Case Study: A Helical Minibinder on the Antitoxin SocA-like Panacea Domain

The target was an antitoxin SocA-like Panacea domain-containing protein, of which the chain shown may be a single domain. The binder was a minibinder of 71 residues.

Target sequence: MSLPSLVAYLVKKKGTVHGKKAFQKYMYFLDAKGVPTTLNFRIHHYGPYSSELDYQSDNLELLGAINMQEKGIGFSITSGNRADEIIKKNQEYINLYAYIIDEVINNLPEDPKTLELWSTTHFIANSLKQFSDDYSKDKVVDEVIKIKHDKFTKAEIEKAFETLKKMKYIN

Starting binder sequence: MTAEEVEQALNDLEKEAPDELLNDWNFKLRAEHLKKLIKKDMEKPNPKTLAKAQRVLSIMQAYYAQFKKEQ

Here is the predicted structure of the unmutated complex.
């Protein structure tokens, strides 16, 4: 029940989540801040991605946690008709993490390209810390460039790294 | 599992994995890290190093399983 209530709360606080990519990134950063999501993320073309979240989206809609409306080639995600009921049913979990959830929601960029940059940079930094002897800023920047090629400049990635460190996503 | 058994499991995983997974950034990073942990434990046995190697192997096996589901 934690994932449906978390998603319902997130979408309610945002009002509208513009697309599945943004939805993935918001959930990524909640997970990164220690909110128990039960999701597993791997690096994908548009940044960190959880296939579990994508597969569960139909169930989240069936439960009434969210409403997904096709808008062009993307989606608009809003509160479902049972969102408040779902949140209330797991209120203790929501109360425990609400301050983290609200902080993440209020401080994340809304621009999709910036969300991709931040999430990719954080994922690489975190992965190097777990699985490499070198997890310096310079190494993180180099690896992001290798994955994203010309999409982001070195300066943009360095600034993203510094911002993530200031916000305590990177220690 | 012994360091030798972990090494054999990694070799098996690399032989079975399709090229898309072998070229995947996460897979390569974790494989290289695991190889270093295996070598370190074989040169100087350390229960903590071996436990970490076993955990990285488990993470890689789960990653492969997830990759296959997405195909």
């Amino acid at each position: 029940m934690s994932l449906p209530s978390l998603v319902a709360y997130l979408v309610k606080k945002k009002g509208t989540v513009h697309g599945k990519k943004a939805f993935q990134k918001y959930m990524y950063f909640l997970d990164a801040k220690g909110v128990p999501t039960t999701l597993n993320f791997r690096i994908h073309h548009y940044g960190p991605y959880s296939s579990e979240l994508d597969y569960q989206s139909d169930n989240l809609e069936l439960l009434g946690a969210i409403n997904m409306q096709e808008k062009g080639i993307g989606f608009s995600i809003t509160s479902g008709n049972r969102a408040d009921e779902i949140i209330k049913k797991n209120q203790e979990y929501i109360n425990l993490y609400a301050y983290i959830i609200d902080e993440v929601i209020n401080n994340l960029p809304e621009d999709p390209k910036t969300l991709e940059l931040w999430s990719t940079t954080h994922f690489i930094a975190n992965s190097l810390k777990q699985f490499s002897d070198d997890y310096s800023k310079d190494k993180v920047v180099d690896e992001v460039i290798k994955i994203k090629h010309d999409k982001f400049t070195k300066a943009e990635i360095e600034k993203a790294f510094e911002t993530l460190k200031k916000m305590k996503y990177i220690n | 599992m012994t360091a030798e058994e972990v090494e054999q499991a990694l070799n098996d995983l690399e032989k079975e994995a399709p090229d898309e997974l072998l070229n995947d950034w996460n897979f390569k990073l974790r494989a290289e890290h695991l190889k270093k942990l295996i070598k370190k434990d074989m040169e100087k046995p350390n229960p903590k190093t071996l436990a970490k190697a076993q955990r990285v192997l488990s993470i890689m096996q789960a990653y492969y399983a997830q990759f296959k589901k997405e195909q």

All structures and effects described here were computed from models and interface scores; none was measured by experiment.

The modelled site on the target combined two kinds of surface. One was a largely nonpolar patch on helices, formed by F123, I124, L128, F131 and I147, with S127 and the acidic E143 among them. The other was more polar and included the loop residues N40 and R42 and the helical residues S51, E52 and Y55. The starting binder met the first surface mainly through its helix 3, where W25 lay against I124, S127, L128, E143 and I147 and also hydrogen-bonded to E143. N26 sat on F123, L29 on S127, L128 and F131, and R30 and H33 on F131. Helix 4 added V56 and I59, both against F131. Further along that helix, Y63 rested on R42, while E70 formed a salt bridge with R42 and a hydrogen bond to S51. D24, in a loop, made a second salt bridge with R42.

1. The first variant carried the mutation H33→Y on helix 3, and the binder was predicted to bind the target more readily than the starting design. H33 had rested on F131 of the target. Y33 kept that contact and added one to S132, while W25 of the binder gained contact with I43. The larger aromatic ring probably suited F131 by covering more of it. Y33 was carried forward, and this variant became the best design so far.

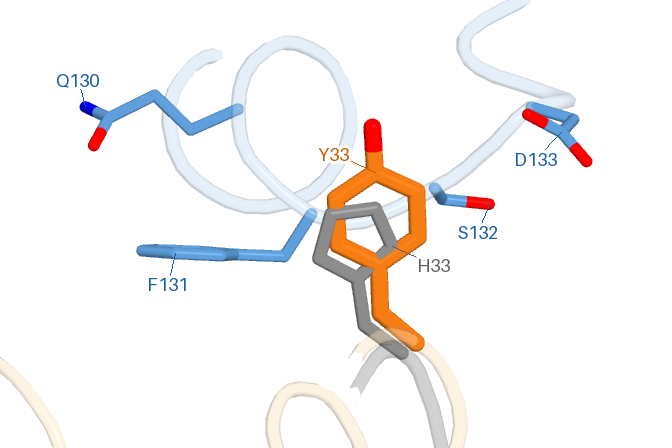
H33→Y in close-up, with the old side chain in gray, the new one in orange and the target's Q130, F131, S132 and D133 in blue. Only one of the repeated predictions is pictured each time, with dashes for its possible hydrogen bonds; the discussion ignores those that don't recur across predictions.

2. With Y63→F and F67→S in place, both on helix 4, the binder was predicted to underperform the best design so far. F63 still lay against R42 of the target, as Y63 had, and position 67 touched R42 only slightly before and after. The backbone of the binder's E70 gained a hydrogen bond to Y55. These contacts do not explain the decline, and the two mutations were not separated. Neither was kept.

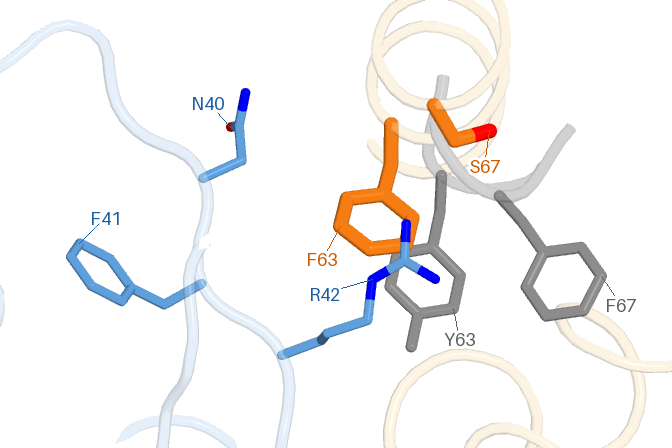
Y63→F and F67→S in close-up, with N40, F41 and R42 of the target.

3. The next variant paired Q66→N with E70→R, again on helix 4, and its predicted binding to the target underperformed that of the best design so far. E70 had formed a salt bridge with R42 of the target and a hydrogen bond to S51. R70 instead placed a positive charge near the positive R42. N66 made only a slight contact with R42, where Q66 had lightly touched N40, S51 and E52. Loss of the charge pairing is a likely reason for the decline, though the share due to Q66→N is unknown. The best design kept Q66 and E70.

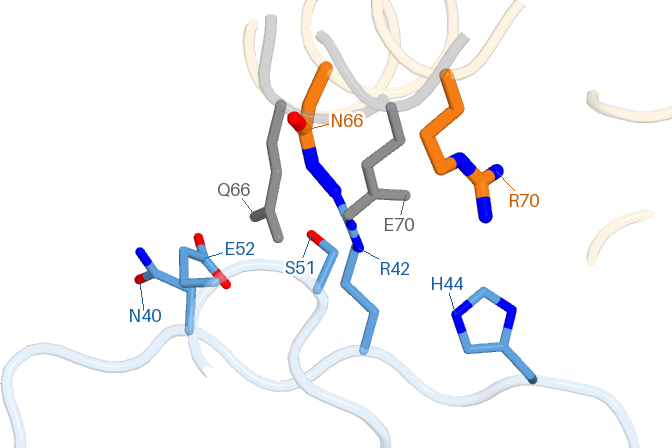
E70→R and Q66→N in close-up, with N40, R42, H44, S51 and E52 of the target.

4. Carrying L29→H on helix 3 and F67→L on helix 4, the binder was predicted to bind the target far less readily. L29 had covered S127, L128 and F131 of the target. H29 gave up those contacts for a hydrogen bond to E143. L67 lay against R42 more fully than F67 had, and the binder's E70 came near the like-charged E52. Replacing a nonpolar side chain with a more polar one probably cost contact with the greasy patch, but the two mutations were tested only together. Both were dropped.

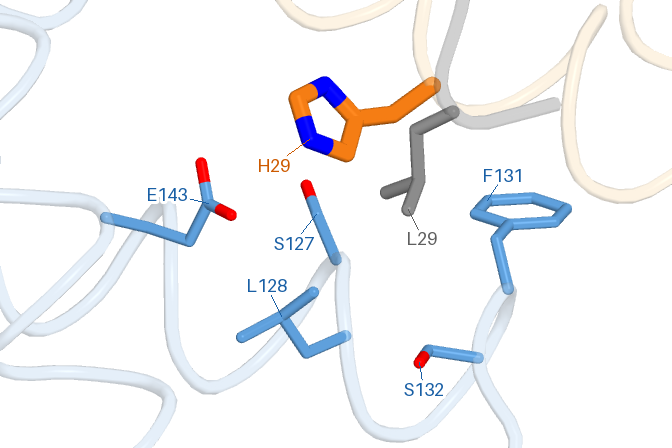
L29→H in close-up, with S127, L128, F131, S132 and E143 of the target.

5. With R30→M in place on helix 3, the binder was predicted to match the best design so far. Both R30 and M30 rested on F131 of the target, although the contact between the binder's W25 and I43 was lost. The positive charge at position 30 therefore seemed dispensable, perhaps because a long, flexible side chain of either kind can cover F131. With no clear gain, R30 was retained.

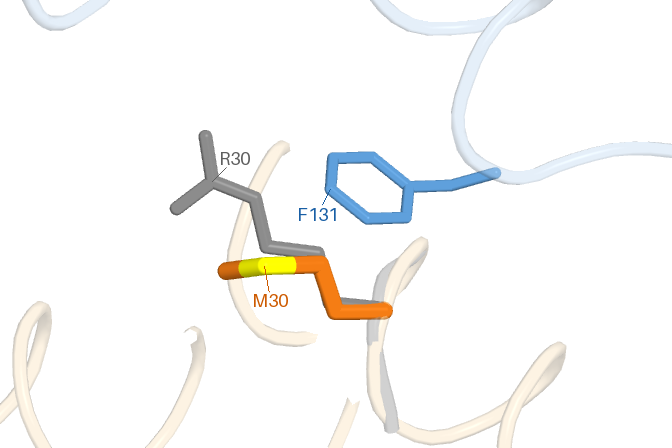
R30→M in close-up, with F131 of the target.

6. The variant with R30→F on helix 3 and V56→M on helix 4 was predicted to fall far below the best design so far in binding to the target. Both new side chains still lay against F131 of the target, as R30 and V56 had. The binder's L29, however, lost its contact with L128. Two bulkier nonpolar groups may have crowded the space around F131, though the model does not show which mutation mattered. R30 and V56 stayed.

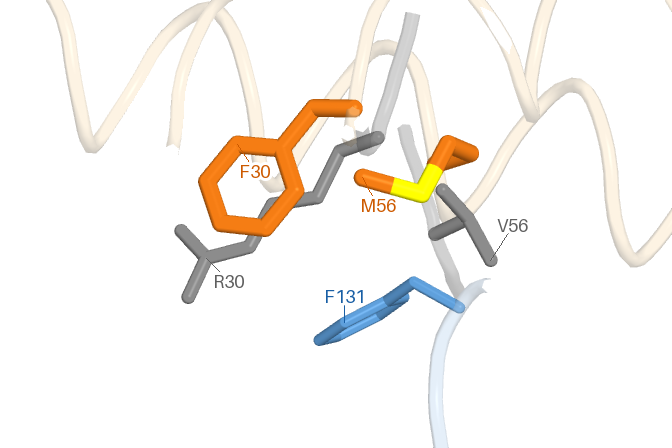
R30→F and V56→M in close-up, with F131 of the target.

7. Carrying W25→M and R30→L, both on helix 3, the binder was predicted to bind the target far less readily. W25 had spanned I43, I124, S127, E143 and I147 of the target and hydrogen-bonded to E143, while R30 had covered F131. The altered binder could not be placed reliably on the target, so no new contacts can be described. Loss of the broad aromatic side chain at position 25 is a plausible cause, but R30→L was changed at the same time. W25 and R30 were kept.

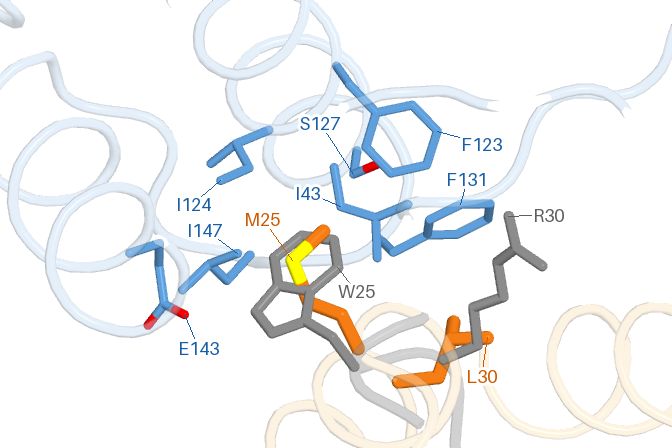
W25→M and R30→L in close-up, with I43, F123, I124, S127, F131, E143 and I147 of the target.

8. With L29→Q on helix 3 and Y63→Q on helix 4, the binder was predicted to underperform the best design so far. Q29 kept contact with L128 of the target and hydrogen-bonded to the backbone of F131, but it no longer covered S127 or the F131 side chain as L29 had. Q63 lost the contact Y63 had made with R42. The binder's N26 gained a hydrogen bond to S127, while E70 lost its packing against S51 and came near E52. The new polar contacts apparently did not repay the lost packing. Neither mutation was adopted, and their separate effects remain unknown.

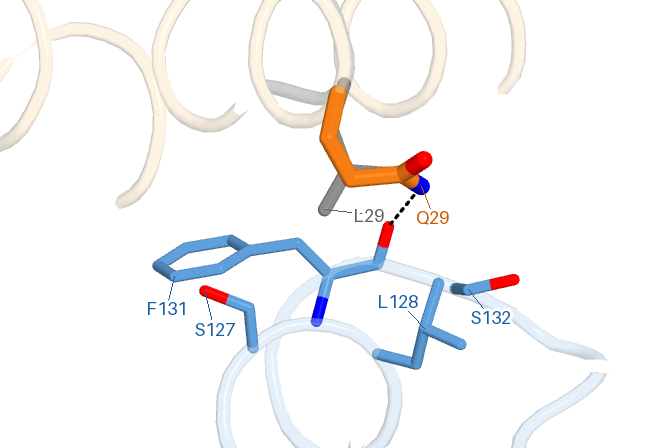
L29→Q in close-up, with S127, L128, F131 and S132 of the target.

9. The K44→R variant, altered in a binder loop, was predicted to parallel the best design so far in binding to the target. Neither K44 nor R44 held a steady contact with the target. Exchanging one positive side chain for another away from the interface would be expected to change little. K44 was retained.

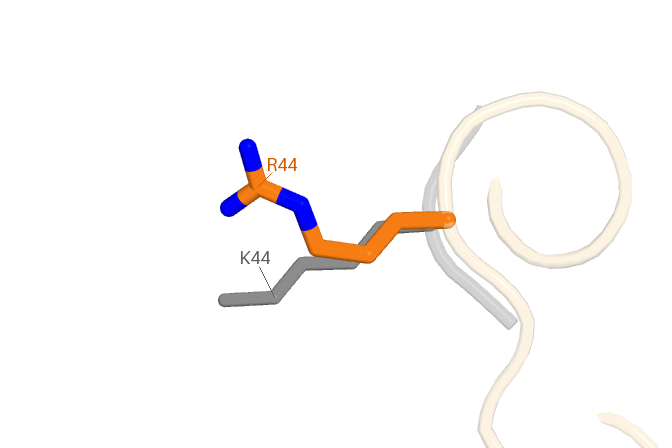
K44→R in close-up, with no target residue near enough to be drawn.

10. Carrying N26→W on helix 3 and Q66→H on helix 4, the binder was predicted to bind the target far less readily. N26 had rested on F123 of the target, and Q66 had lightly touched N40, S51 and E52. The new binder had no dependable modelled placement, so its contacts cannot be compared with the old ones. The much larger side chain at position 26 may have been hard to accommodate, but Q66→H could also have contributed. N26 and Q66 remained.

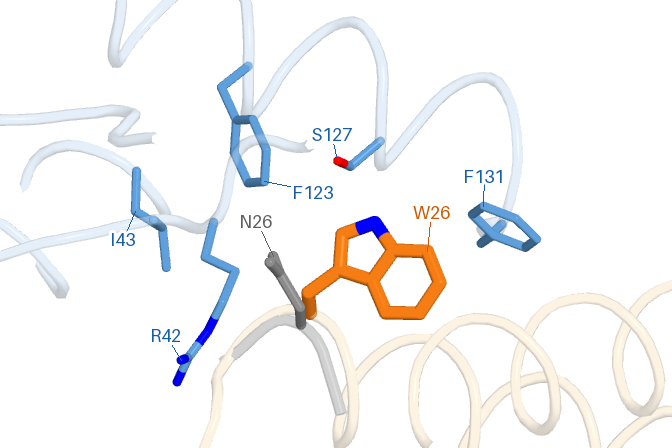
N26→W in close-up, with R42, I43, F123, S127 and F131 of the target.

11. With N26→F alone in place, the binder was predicted to underperform the best design so far by a wide margin. F26 kept the contact with F123 of the target and added S127 and F131. Elsewhere, the binder's W25 lost I43 and I59 lost F131. The bulky ring probably gained its own contacts at the expense of its neighbors. N26 was kept again.

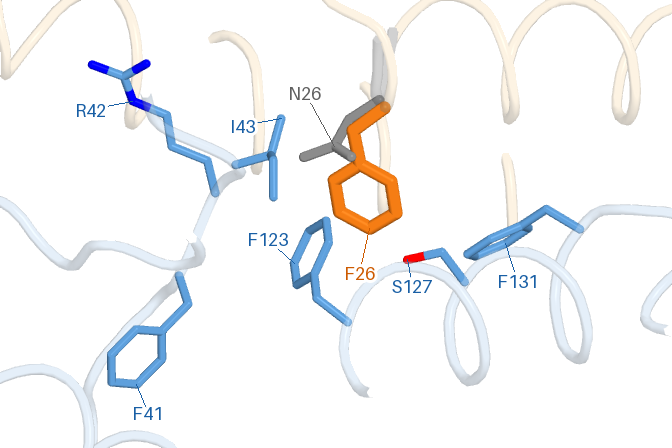
N26→F in close-up, with F41, R42, I43, F123, S127 and F131 of the target.

12. The variant combining Y33→F with K36→S, both on helix 3, was predicted to match the best design so far in binding to the target. F33 kept the contacts of Y33 with F131 and S132 of the target. K36 had only brushed D133, and S36 made no steady contact. The hydroxyl group of Y33 thus appeared to matter little, perhaps because the aromatic ring supplied most of the useful contact. Y33 and K36 were retained.

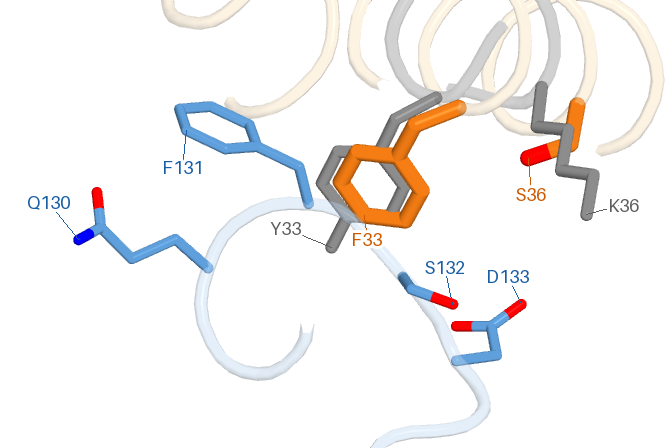
Y33→F and K36→S in close-up, with Q130, F131, S132 and D133 of the target.

13. Carrying Y33→M on helix 3, the binder was predicted to bind the target far less readily. M33 still lay against F131 of the target but lost the contact Y33 had made with S132. Because this mutation was tested alone, the decline belongs to position 33. A flexible, non-aromatic side chain was probably a poorer partner for F131 here. Y33 stayed in the best design.

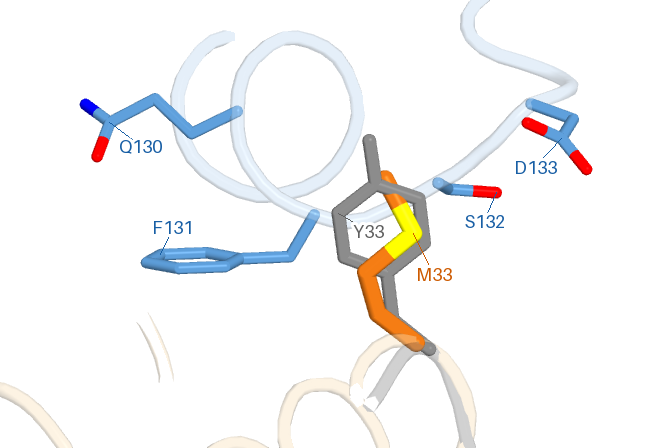
Y33→M in close-up, with Q130, F131, S132 and D133 of the target.

14. With V56→L and I59→L in place on helix 4, the binder was predicted to fall far short of the best design so far. L56 still rested on F131 of the target, as V56 had, but L59 lost the steady contact that I59 had made there. All four side chains are nonpolar, so the difference probably lay in shape rather than polarity. The pair was not separated, and V56 and I59 were kept.

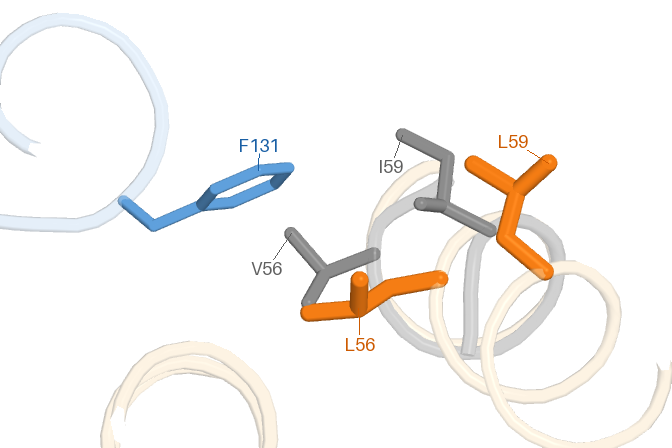
V56→L and I59→L in close-up, with F131 of the target.

15. The N26→Y variant, altered on helix 3, was predicted to underperform the best design so far in binding to the target. Y26 touched F123, S127 and F131 of the target, where N26 had touched only F123. The binder's I59 again lost its contact with F131. As with F26, a large ring probably displaced useful packing nearby. N26 remained.

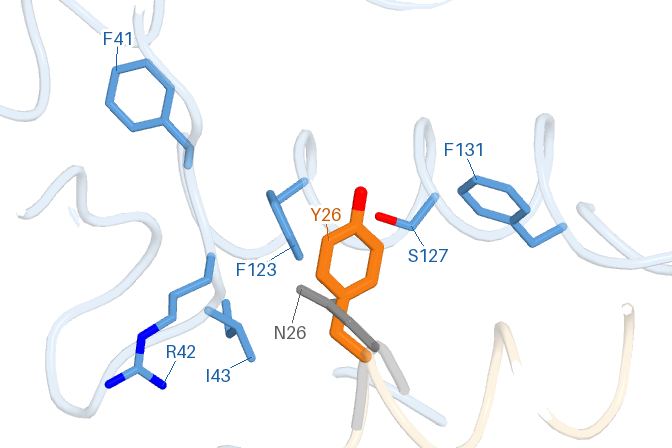
N26→Y in close-up, with F41, R42, I43, F123, S127 and F131 of the target.

16. Carrying N26→L on helix 3 and T49→V on helix 4, the binder was predicted to bind the target far more readily. L26 rested on F123 of the target, as N26 had, without reaching S127 or F131. Neither T49 nor V49 made steady contact. The binder's W25 lost I43, and E70 came near the like-charged E52. A nonpolar side chain of moderate size probably suited F123 better than polar N26, although T49→V may have contributed. Both mutations were carried forward.

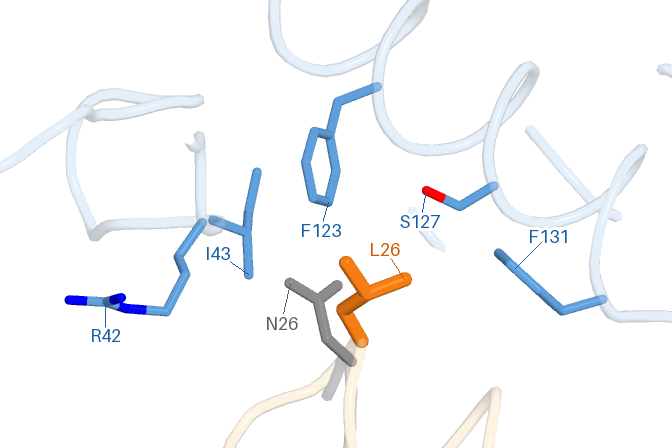
N26→L in close-up, with R42, I43, F123, S127 and F131 of the target.

This last variant was the best design overall. It differed from the starting binder by H33→Y, N26→L and T49→V, and its predicted binding was far better.

Final binder sequence: MTAEEVEQALNDLEKEAPDELLNDWLFKLRAEYLKKLIKKDMEKPNPKVLAKAQRVLSIMQAYYAQFKKEQ

Its interface was modelled with confidence. W25 covered F123, I124, S127, L128, E143 and I147 of the target, and Q66 now lay against N40 and E52, with a hydrogen bond to E52.

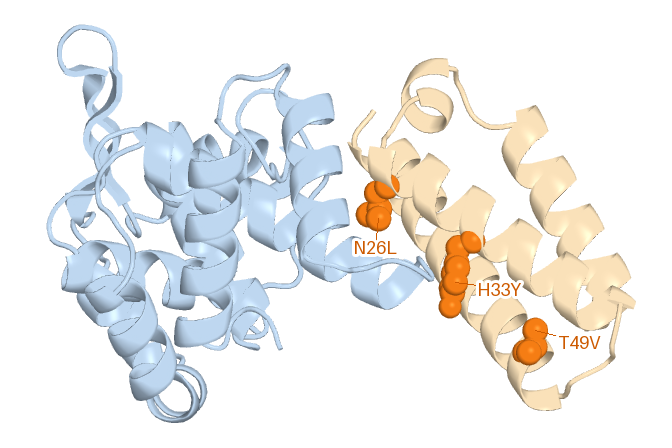
The whole final complex, with the target in pale blue, the binder in pale orange and the side chains that differ from the start as orange spheres.

What this target wants from a binder, according to the predictions, is a nonpolar helical face with a charged contact at its edge. F131 is the center of that face. At position 33 the predictions favor an aromatic side chain: tyrosine ranked above histidine, phenylalanine held level in a paired test, and methionine did much worse. Position 26, facing F123, favors leucine over asparagine, with some doubt because T49→V came with it; large aromatic rings there should be avoided.

Position 29 favors leucine, since both polar replacements accompanied losses, though always beside a second mutation. W25 is best kept for its broad contact and its hydrogen bond to E143, and V56 and I59 are best left alone, although none of these three was tested singly. Position 30 tolerates arginine or methionine; phenylalanine and leucine appeared only in poor pairs.

At the polar edge, an acidic side chain at position 70 suits R42, and a positive one is best avoided. Keeping Y63 and Q66 is the cautious choice, as every variant that changed either was predicted to be weaker, but always in combination. The wider lesson is that more contacts at one position do not guarantee a better interface: the rings at position 26 touched more of the target, yet the predictions favored a smaller side chain that left its neighbors' packing on F131 in place.